A nanobody against a DUF2087 domain-containing protein

The starting design was a 126-residue nanobody set against helices and adjoining loops of a DUF2087 domain-containing protein from Bacillota.

Target sequence: MKEILKNFLDGNGVLTAFPAKRKMKLYALCYLAEKIGKDRVYSEAEINSLLCEWHSFGDPATLRRELYTHCFINRSPDGSKYRREQELPSVEELEKNYC

Starting nanobody: EVQLVESGGGVVQPGGSLRLSCAASGFSLDVKSMYWYRQAAGIERELIASIRVPDDTHYVDSVKGRFTISRDNSENTMYLQMNSLRAEDTGLYYCARLKNPVGRNPEPLAEEMGYWGQGTLVTVSS

Backbone model:
Amino acid sequence: MKEILKNFLDGNGVLTAFPAKRKMKLYALCYLAEKIGKDRVYSEAEINSLLCEWHSFGDPATLRRELYTHCFINRSPDGSKYRREQELPSVEELEKNYC
Amino acid sequence: EVQLVESGGGVVQPGGSLRLSCAASGFSLDVKSMYWYRQAAGIERELIASIRVPDDTHYVDSVKGRFTISRDNSENTMYLQMNSLRAEDTGLYYCARLKNPVGRNPEPLAEEMGYWGQGTLVTVSS
């Protein structure tokens, strides 16, 4: 993911812009999902806090919603609990299933 | 309320080891970057180690290979394992968290911290 995203990451691996095009957006979301612990339940505030460690444009809510919309994380029915999917898609799967 | 409490400081001989603890409350350690600073007498606080979420560690050259930063999420506690201690490691050790958590380099300035512990004293003397 880092090599594909290098124009969207700074020297510290922090996402500096959210890609507008669908394919690059999905790569960015997968990259962020890799930072989320797969055996841990997060509150909304906790997931937002984690995302703020890995992006610099101050919009964790959009990133959280996009992660949920594209099935990188799950949310409890009342919206209070978030979990990462146990298995994240490969680059090949993102290219096939999303195009 | 965010609180950070250090412990584990003491007097140790050169070549010895200590493990410092930083117990956090008011937030979960595993969703924030955390930092260890130290302050020797007459000197400004200096960064010595950091851990970015999830486990991206960084050390300054003077402690690299001797110190190890880690955390235990079940106890919400960060640790600094200090081995091969030298007289120059004597000082007050602080754990810290950034004031503004958006996008961070691994070596922030002390003035960028918004939360500090009280400090724990480490004395390395023969």
């Amino acid at each position: 993911m880092k090599e594909i995203l290098k124009n969207f990451l700074d020297g510290n691996g922090v996402l500096t812009a959210f890609p507008a095009k669908r394919k690059m957006k999905l790569y960015a979301l997968c990259y962020l999902a890799e930072k989320i612990g797969k055996d841990r339940v997060y509150s909304e505030a906790e997931i937002n806090s984690l995302l703020c460690e890995w992006h610099s444009f101050g919009d964790p809510a959009t990133l959280r919603r996009e992660l949920y919309t594209h099935c990188f994380i799950n949310r409890s029915p009342d919206g209070s609990k978030y979990r990462r999917e146990q298995e994240l898609p490969s680059v090949e799967e993102l290219e096939k299933n999303y195009c | 309320e965010v609180q950070l409490v250090e412990s584990g400081g003491g007097v140790v001989q050169p070549g010895g080891s200590l493990r410092l603890s930083c117990a956090a409350s008011g937030f979960s350690l595993d969703v924030k970057s955390m930092y260890w600073y130290r302050q020797a007498a007459g000197i400004e606080r200096e960064l010595i180690a950091s851990i970015r979420v999830p486990d991206d560690t960084h050390y300054v050259d003077s402690v690299k290979g001797r110190f190890t930063i880690s955390r235990d999420n079940s106890e919400n506690t960060m640790y600094l394992q200090m081995n091969s201690l030298r007289a120059e490691d004597t000082g007050l050790y602080y754990c810290a968290r950034l004031k503004n958590p958006v996008g961070r380099n691994p070596e922030p300035l002390a003035e960028e911290m918004g939360y500090w512990g009280q400090g724990t004293l480490v004395t390395v003397s023969s």

All structures and binding effects described here were predicted by computation, not measured. Residues are numbered sequentially along each chain, not by an antibody scheme, and belong to the nanobody unless marked as the target's.

In CDR1, V31 rested against target Y42, E46, S49 and L50, while D30 formed a salt bridge with target R40. S28, K32 and S33 hydrogen-bonded to target E46, S49 and E53, respectively. R52, V53 and P54 of CDR2 covered target N12, K35, L50 and W54. In CDR3, V102 met target S56, and G103 shared a backbone hydrogen bond with target C52. Each variant was built on and compared with the template, the best design up to that point.

1. D30->Y and V53->M replaced the partner of target R40 and a valine lying against target L50. Predicted binding was much weaker, and no reliable pose emerged. Loss of the charge pair, crowding by the longer methionine, or both may have been responsible.

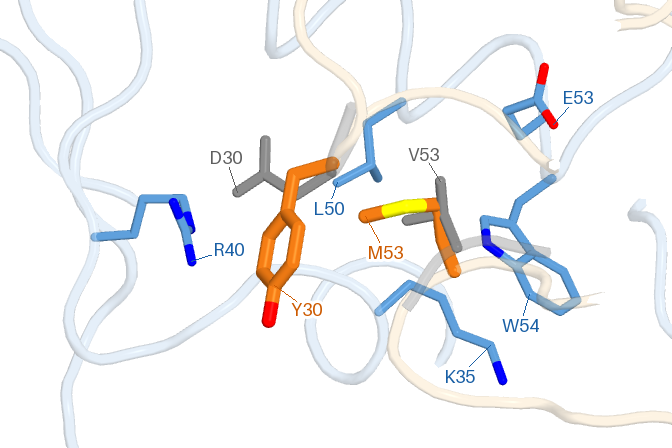
D30->Y and V53->M near target R40, L50 and W54, with old side chains gray, new ones orange and target residues blue. Only one of the repeated predictions is pictured each time, with dashes for its possible hydrogen bonds; the discussion ignores those that don't recur across predictions.

2. V31->Y enlarged the residue seated between target Y42 and L50, and V102->T added a hydroxyl beside target S56. The variant underperformed badly in silico and could not be placed with confidence. Tyrosine was plausibly too large for the valine's site, although threonine may have contributed.

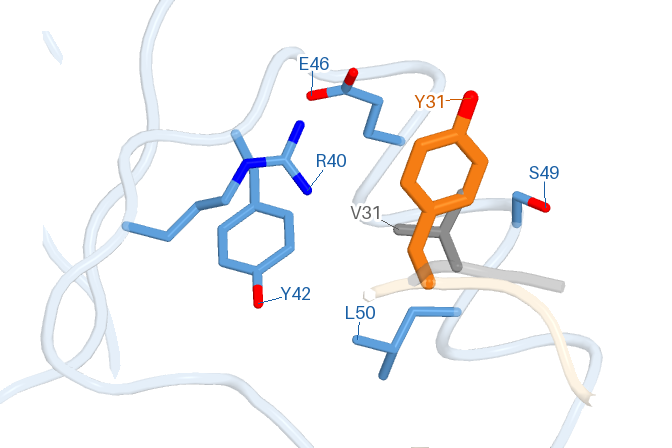
V31->Y among target Y42, E46, S49 and L50.

3. V31->L lengthened the same CDR1 side chain, while P101->V replaced a CDR3 proline that grazed target C52 and E53. Predicted affinity was essentially unchanged, and the template was retained. L31 packed only on target Y42 and E46, V101 stayed peripheral, and S28 lost its bond to target E46. New packing of D30 against target R40 may have compensated.

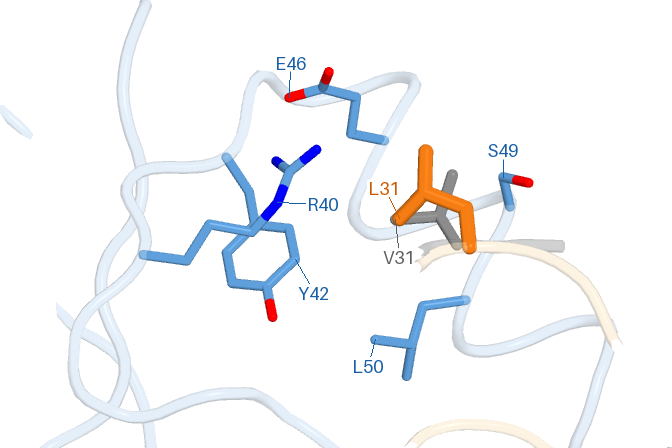
V31->L beside target Y42, E46 and L50.

4. In CDR3, L98->R put a charge at a position with no lasting target contact, and V102->Y replaced the valine against target S56. The calculation strongly favored this variant, which became the template. Y102 spread over target C52, H55 and G58, and K32 traded its bond to target S49 for a salt bridge with target E53. R98 made no stable contact. The broad ring may have helped, as may added positive charge near an acidic site, but the effects were not separated.

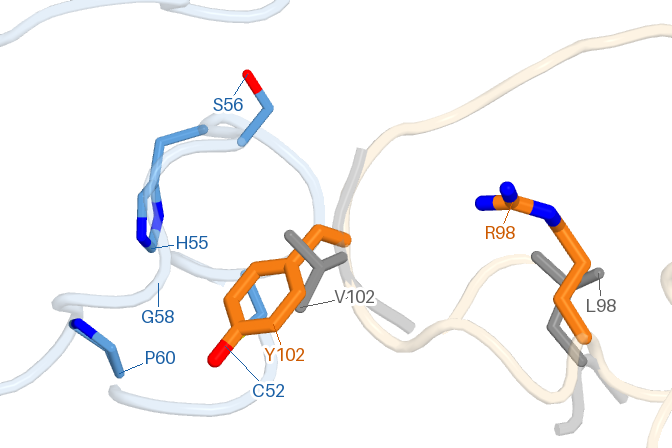
L98->R and V102->Y with target C52, H55, S56 and G58.

5. V53->I enlarged the residue on target L50 and E53, and R104->K replaced a CDR3 arginine lying on target V14 and W54. Predicted affinity was lower. I53 still met target L50, but K104 only brushed target N12, and K32 lost its salt bridge. These losses apparently outweighed the hydrogen bonds regained by K32 and CDR2.

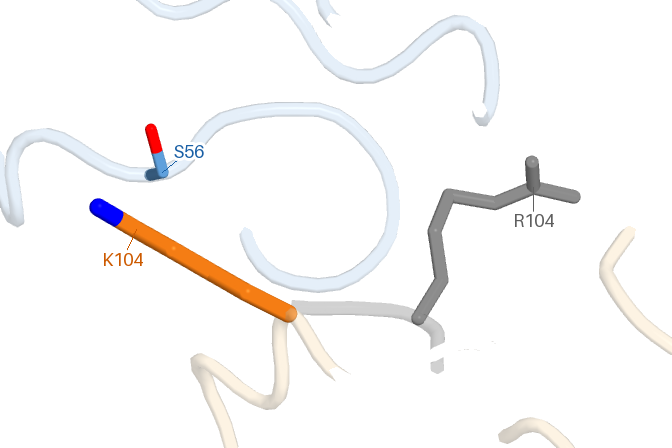
R104->K near target S56, with the old binder laid onto the new pose.

6. V53->P and P54->A moved the CDR2 proline back one place. The valine had packed against target L50 and E53, while the proline had only skimmed target W54. The variant outperformed the template in silico and succeeded it. P53 kept the packing and added a backbone hydrogen bond to target W54, and A54 met target K35, although Y102 and G103 lost contacts. The shifted proline may have held CDR2 in a better-fitting shape.

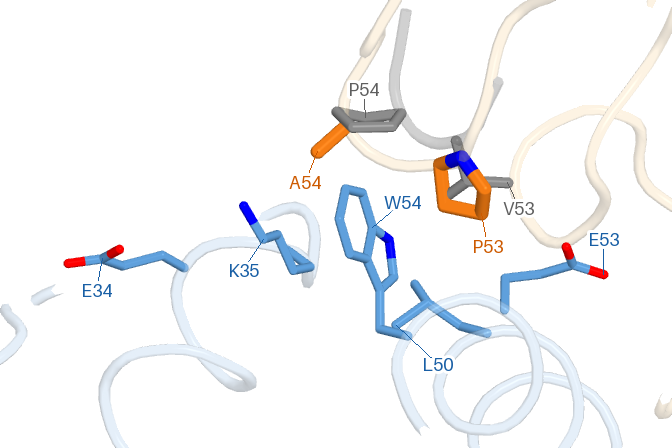
V53->P and P54->A beside target K35, L50, E53 and W54.

7. Y102->V and G103->Y moved the CDR3 tyrosine forward one place, at positions that now had no persistent target contact. Predicted binding was stronger, and both replacements were carried forward. V102 met target S56, while Y103 lay across target N12, V14 and E53 and restored the backbone bond with target C52. Target E53 also gained a salt bridge from R98 and contacts from R52. The ring probably covered surface that glycine could not, helping to seat the loop.

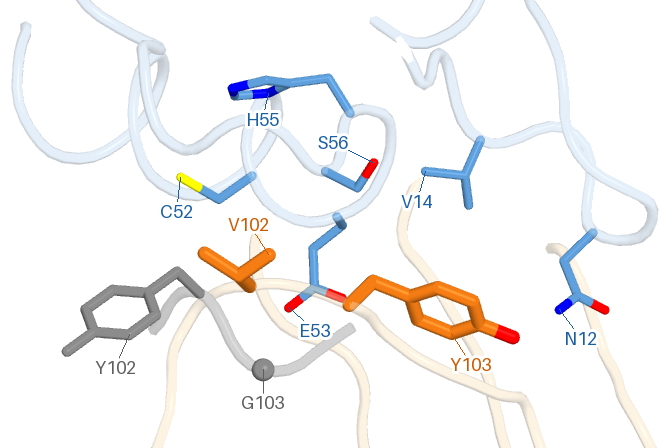
Y102->V and G103->Y near target N12, V14, E53 and S56, with the old binder superimposed on the new pose.

8. S33->T added a methyl group to a hydrogen-bonding partner of target E53, and D56->I replaced a CDR2 aspartate resting on target W54. The calculation showed no clear preference, so the template stood. Both new residues kept the contacts of the old, which probably explained the tolerance, although V31 and K32 lost their bonds to target S49.

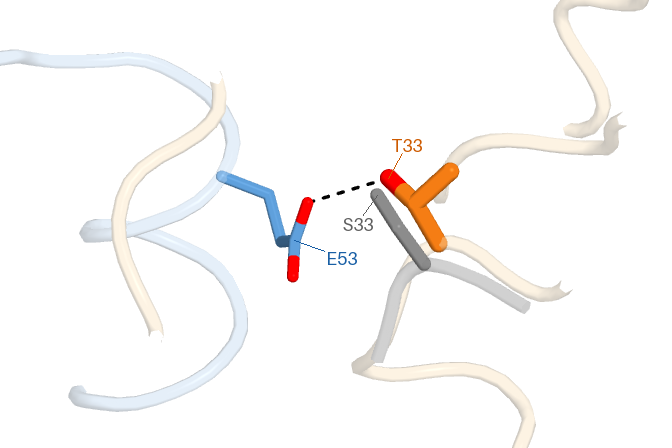
S33->T next to target E53.

9. P53->N placed a polar amide where proline had covered target L50 and E53, and P101->F enlarged a residue at the fringe of target C52 and E53. Predicted affinity was far lower. N53 hydrogen-bonded to target W54 and the backbone of target K35, and F101 reached target C52, but packing at positions 53 and 54 disappeared. The new bonds may not have repaid the loss of nonpolar contact and loop rigidity.

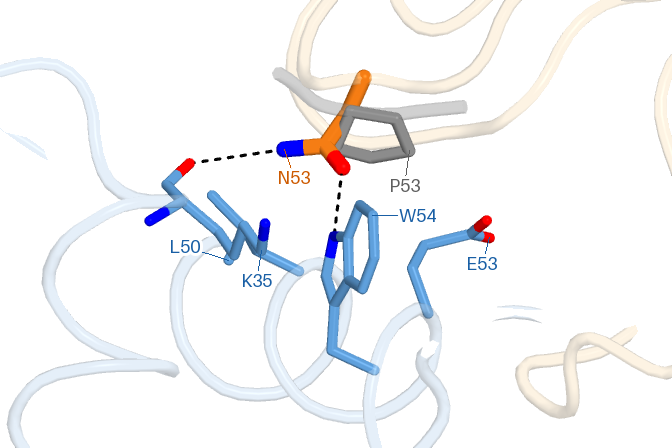
P53->N among target K35, L50, E53 and W54.

10. D56->E lengthened the side chain on target W54, and R98->L removed the arginine paired with target E53. The variant was disfavored by the calculation. E56 scarcely reached target W54, L98 found no steady partner, and R52 let go of target E53. The missing salt bridge was a likely cause, though not an isolated one.

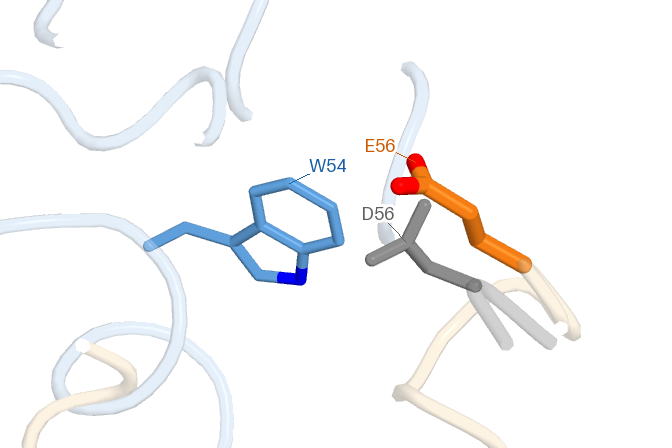
D56->E beside target W54.

11. K32->H replaced the hydrogen-bond donor to target S49, and P53->L put a larger, more flexible residue over target L50 and E53. Predicted binding was far weaker, with no dependable arrangement of the complex. Leucine may have overfilled the site, and histidine may have lacked the reach of lysine.

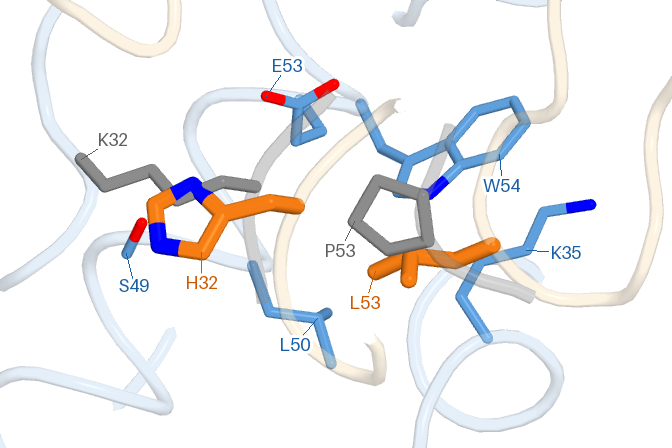
K32->H and P53->L near target S49, L50, E53 and W54.

12. S33->F replaced the hydroxyl bonded to target E53, while R52->S shortened an arginine that had bonded to the target backbone at N12 and E53 and lain on target W54. The pair was strongly disfavored by the calculation. Both new residues touched target W54, and F33 also met target E53, but their predecessors' hydrogen bonds were gone. Packing seemed a poor substitute, even with a new salt bridge from K32.

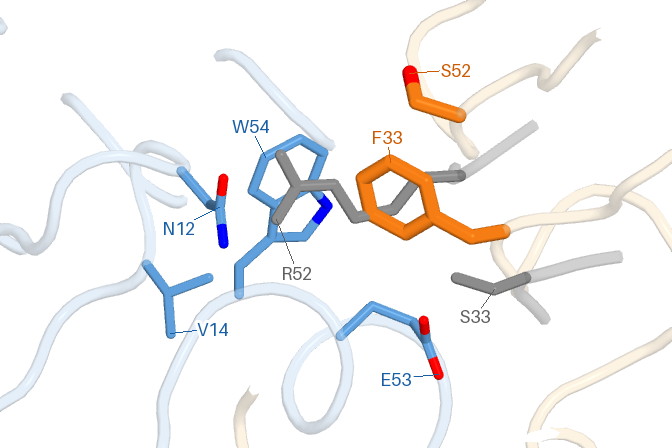
S33->F and R52->S with target N12, V14, E53 and W54.

13. K32->A trimmed the lysine bonded to target S49, and A54->Q extended the residue against target K35. The variant underperformed in silico by a wide margin. Q54 gained a bond to the backbone of target K35, but A32 hardly reached the target, and P53 and D56 lost contacts with target W54. Removal of the lysine, displacement of CDR2, or both could have accounted for this.

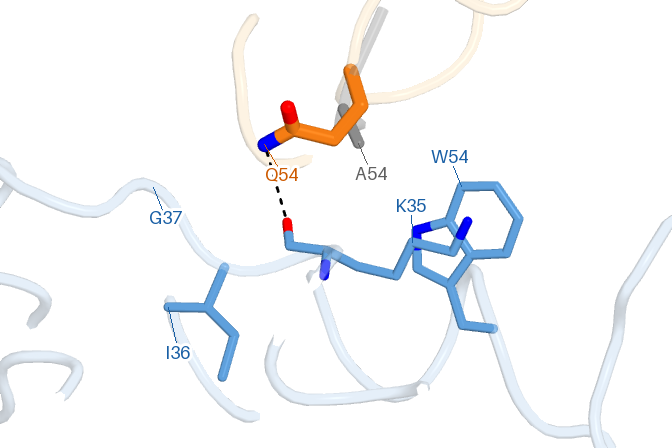
A54->Q near target K35, I36, G37 and W54.

14. S28->T altered the serine bonded to target R40 and E46, and R98->L removed the positive partner of target E53. Predicted affinity was much lower. T28 held only target E46, L98 was disengaged, R52 released target E53, and Y103 lost its backbone bond to target C52. As in variant 10, the pattern suggested that R98 supported neighboring contacts as well as its own.

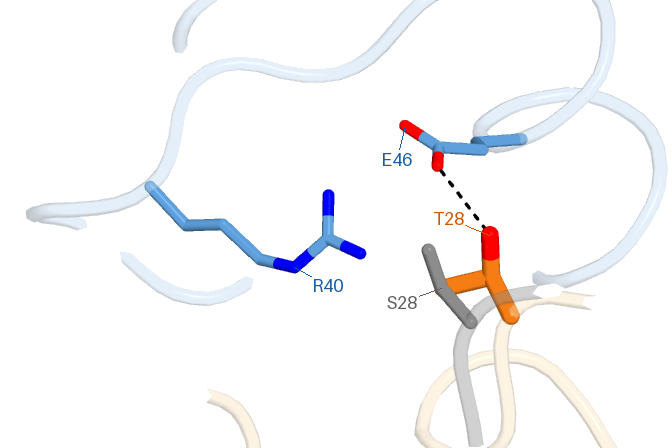
S28->T beside target R40 and E46.

15. R52->Y and D56->F introduced aromatic rings at two positions touching target W54, the first of which had also bonded to the target backbone. Predicted binding was much weaker, and the pose was uncertain. Since position 56 had accepted isoleucine, loss of the arginine was the likelier cause, although crowding by the rings remained possible.

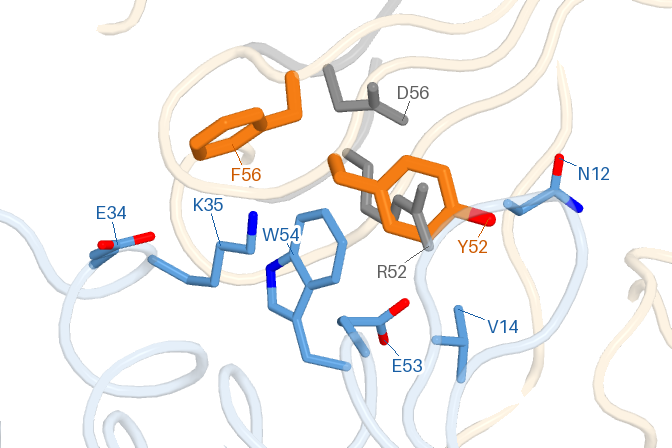
R52->Y and D56->F with target N12, K35, E53 and W54.

16. K32->Y replaced the partner of target S49, and P53->G removed the ring lying on target L50 and E53. The calculation heavily disfavored the result. Y32 and G53 made only glancing contacts, and A54 and V102 came away from target K35 and S56, respectively. Glycine probably left a gap and loosened CDR2, while tyrosine did not reproduce the lysine's bond.

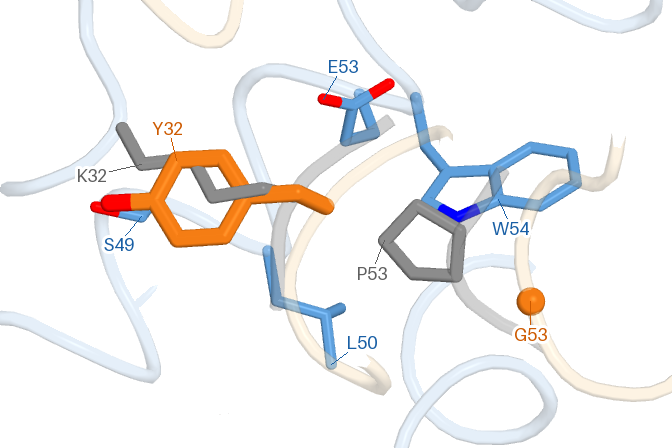
K32->Y and P53->G near target S49, L50, E53 and W54.

17. V31->H and P53->F put aromatic side chains at both positions that packed against target L50. Predicted affinity was far lower, and no trustworthy pose was obtained. Either site, or both, probably lacked room for such a ring.

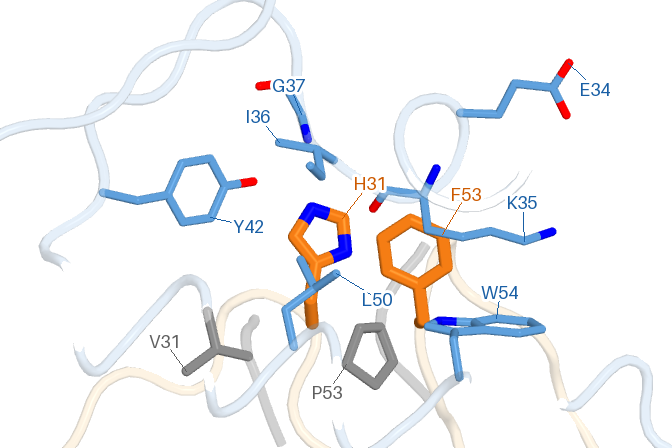
V31->H and P53->F near target K35, Y42, L50 and W54, with the variant laid onto the template's pose.

The best design overall was variant 7, whose predicted binding was much stronger than that of the start. It carried V53->P, P54->A, L98->R and G103->Y, position 102 having returned to valine.

Final nanobody: EVQLVESGGGVVQPGGSLRLSCAASGFSLDVKSMYWYRQAAGIERELIASIRPADDTHYVDSVKGRFTISRDNSENTMYLQMNSLRAEDTGLYYCARRKNPVYRNPEPLAEEMGYWGQGTLVTVSS

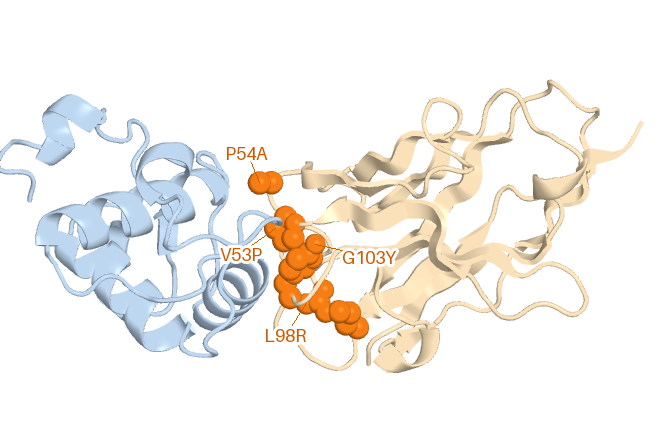
The final complex, with the target pale blue, the nanobody pale orange and side chains that differ from the start as orange spheres.

The predictions favored compact nonpolar residues around target L50: valine at position 31, with leucine tolerated, and proline at 53 followed by alanine. Around target E53 they favored a polar network, with a small hydroxyl side chain at 33 and arginines at 52 and 98. Tyrosine at 103 extended the interface over target N12 and V14, while S28, D30 and K32 supplied polar partners for target R40, E46 and S49. Positions 56 and 101 appeared more permissive. Because replacements came in pairs, these individual preferences remained inferences. The calculation disfavored variants that put aromatic rings at 31, placed larger residues, asparagine or glycine at 53, or gave up the long basic side chains at 32, 52 and 98.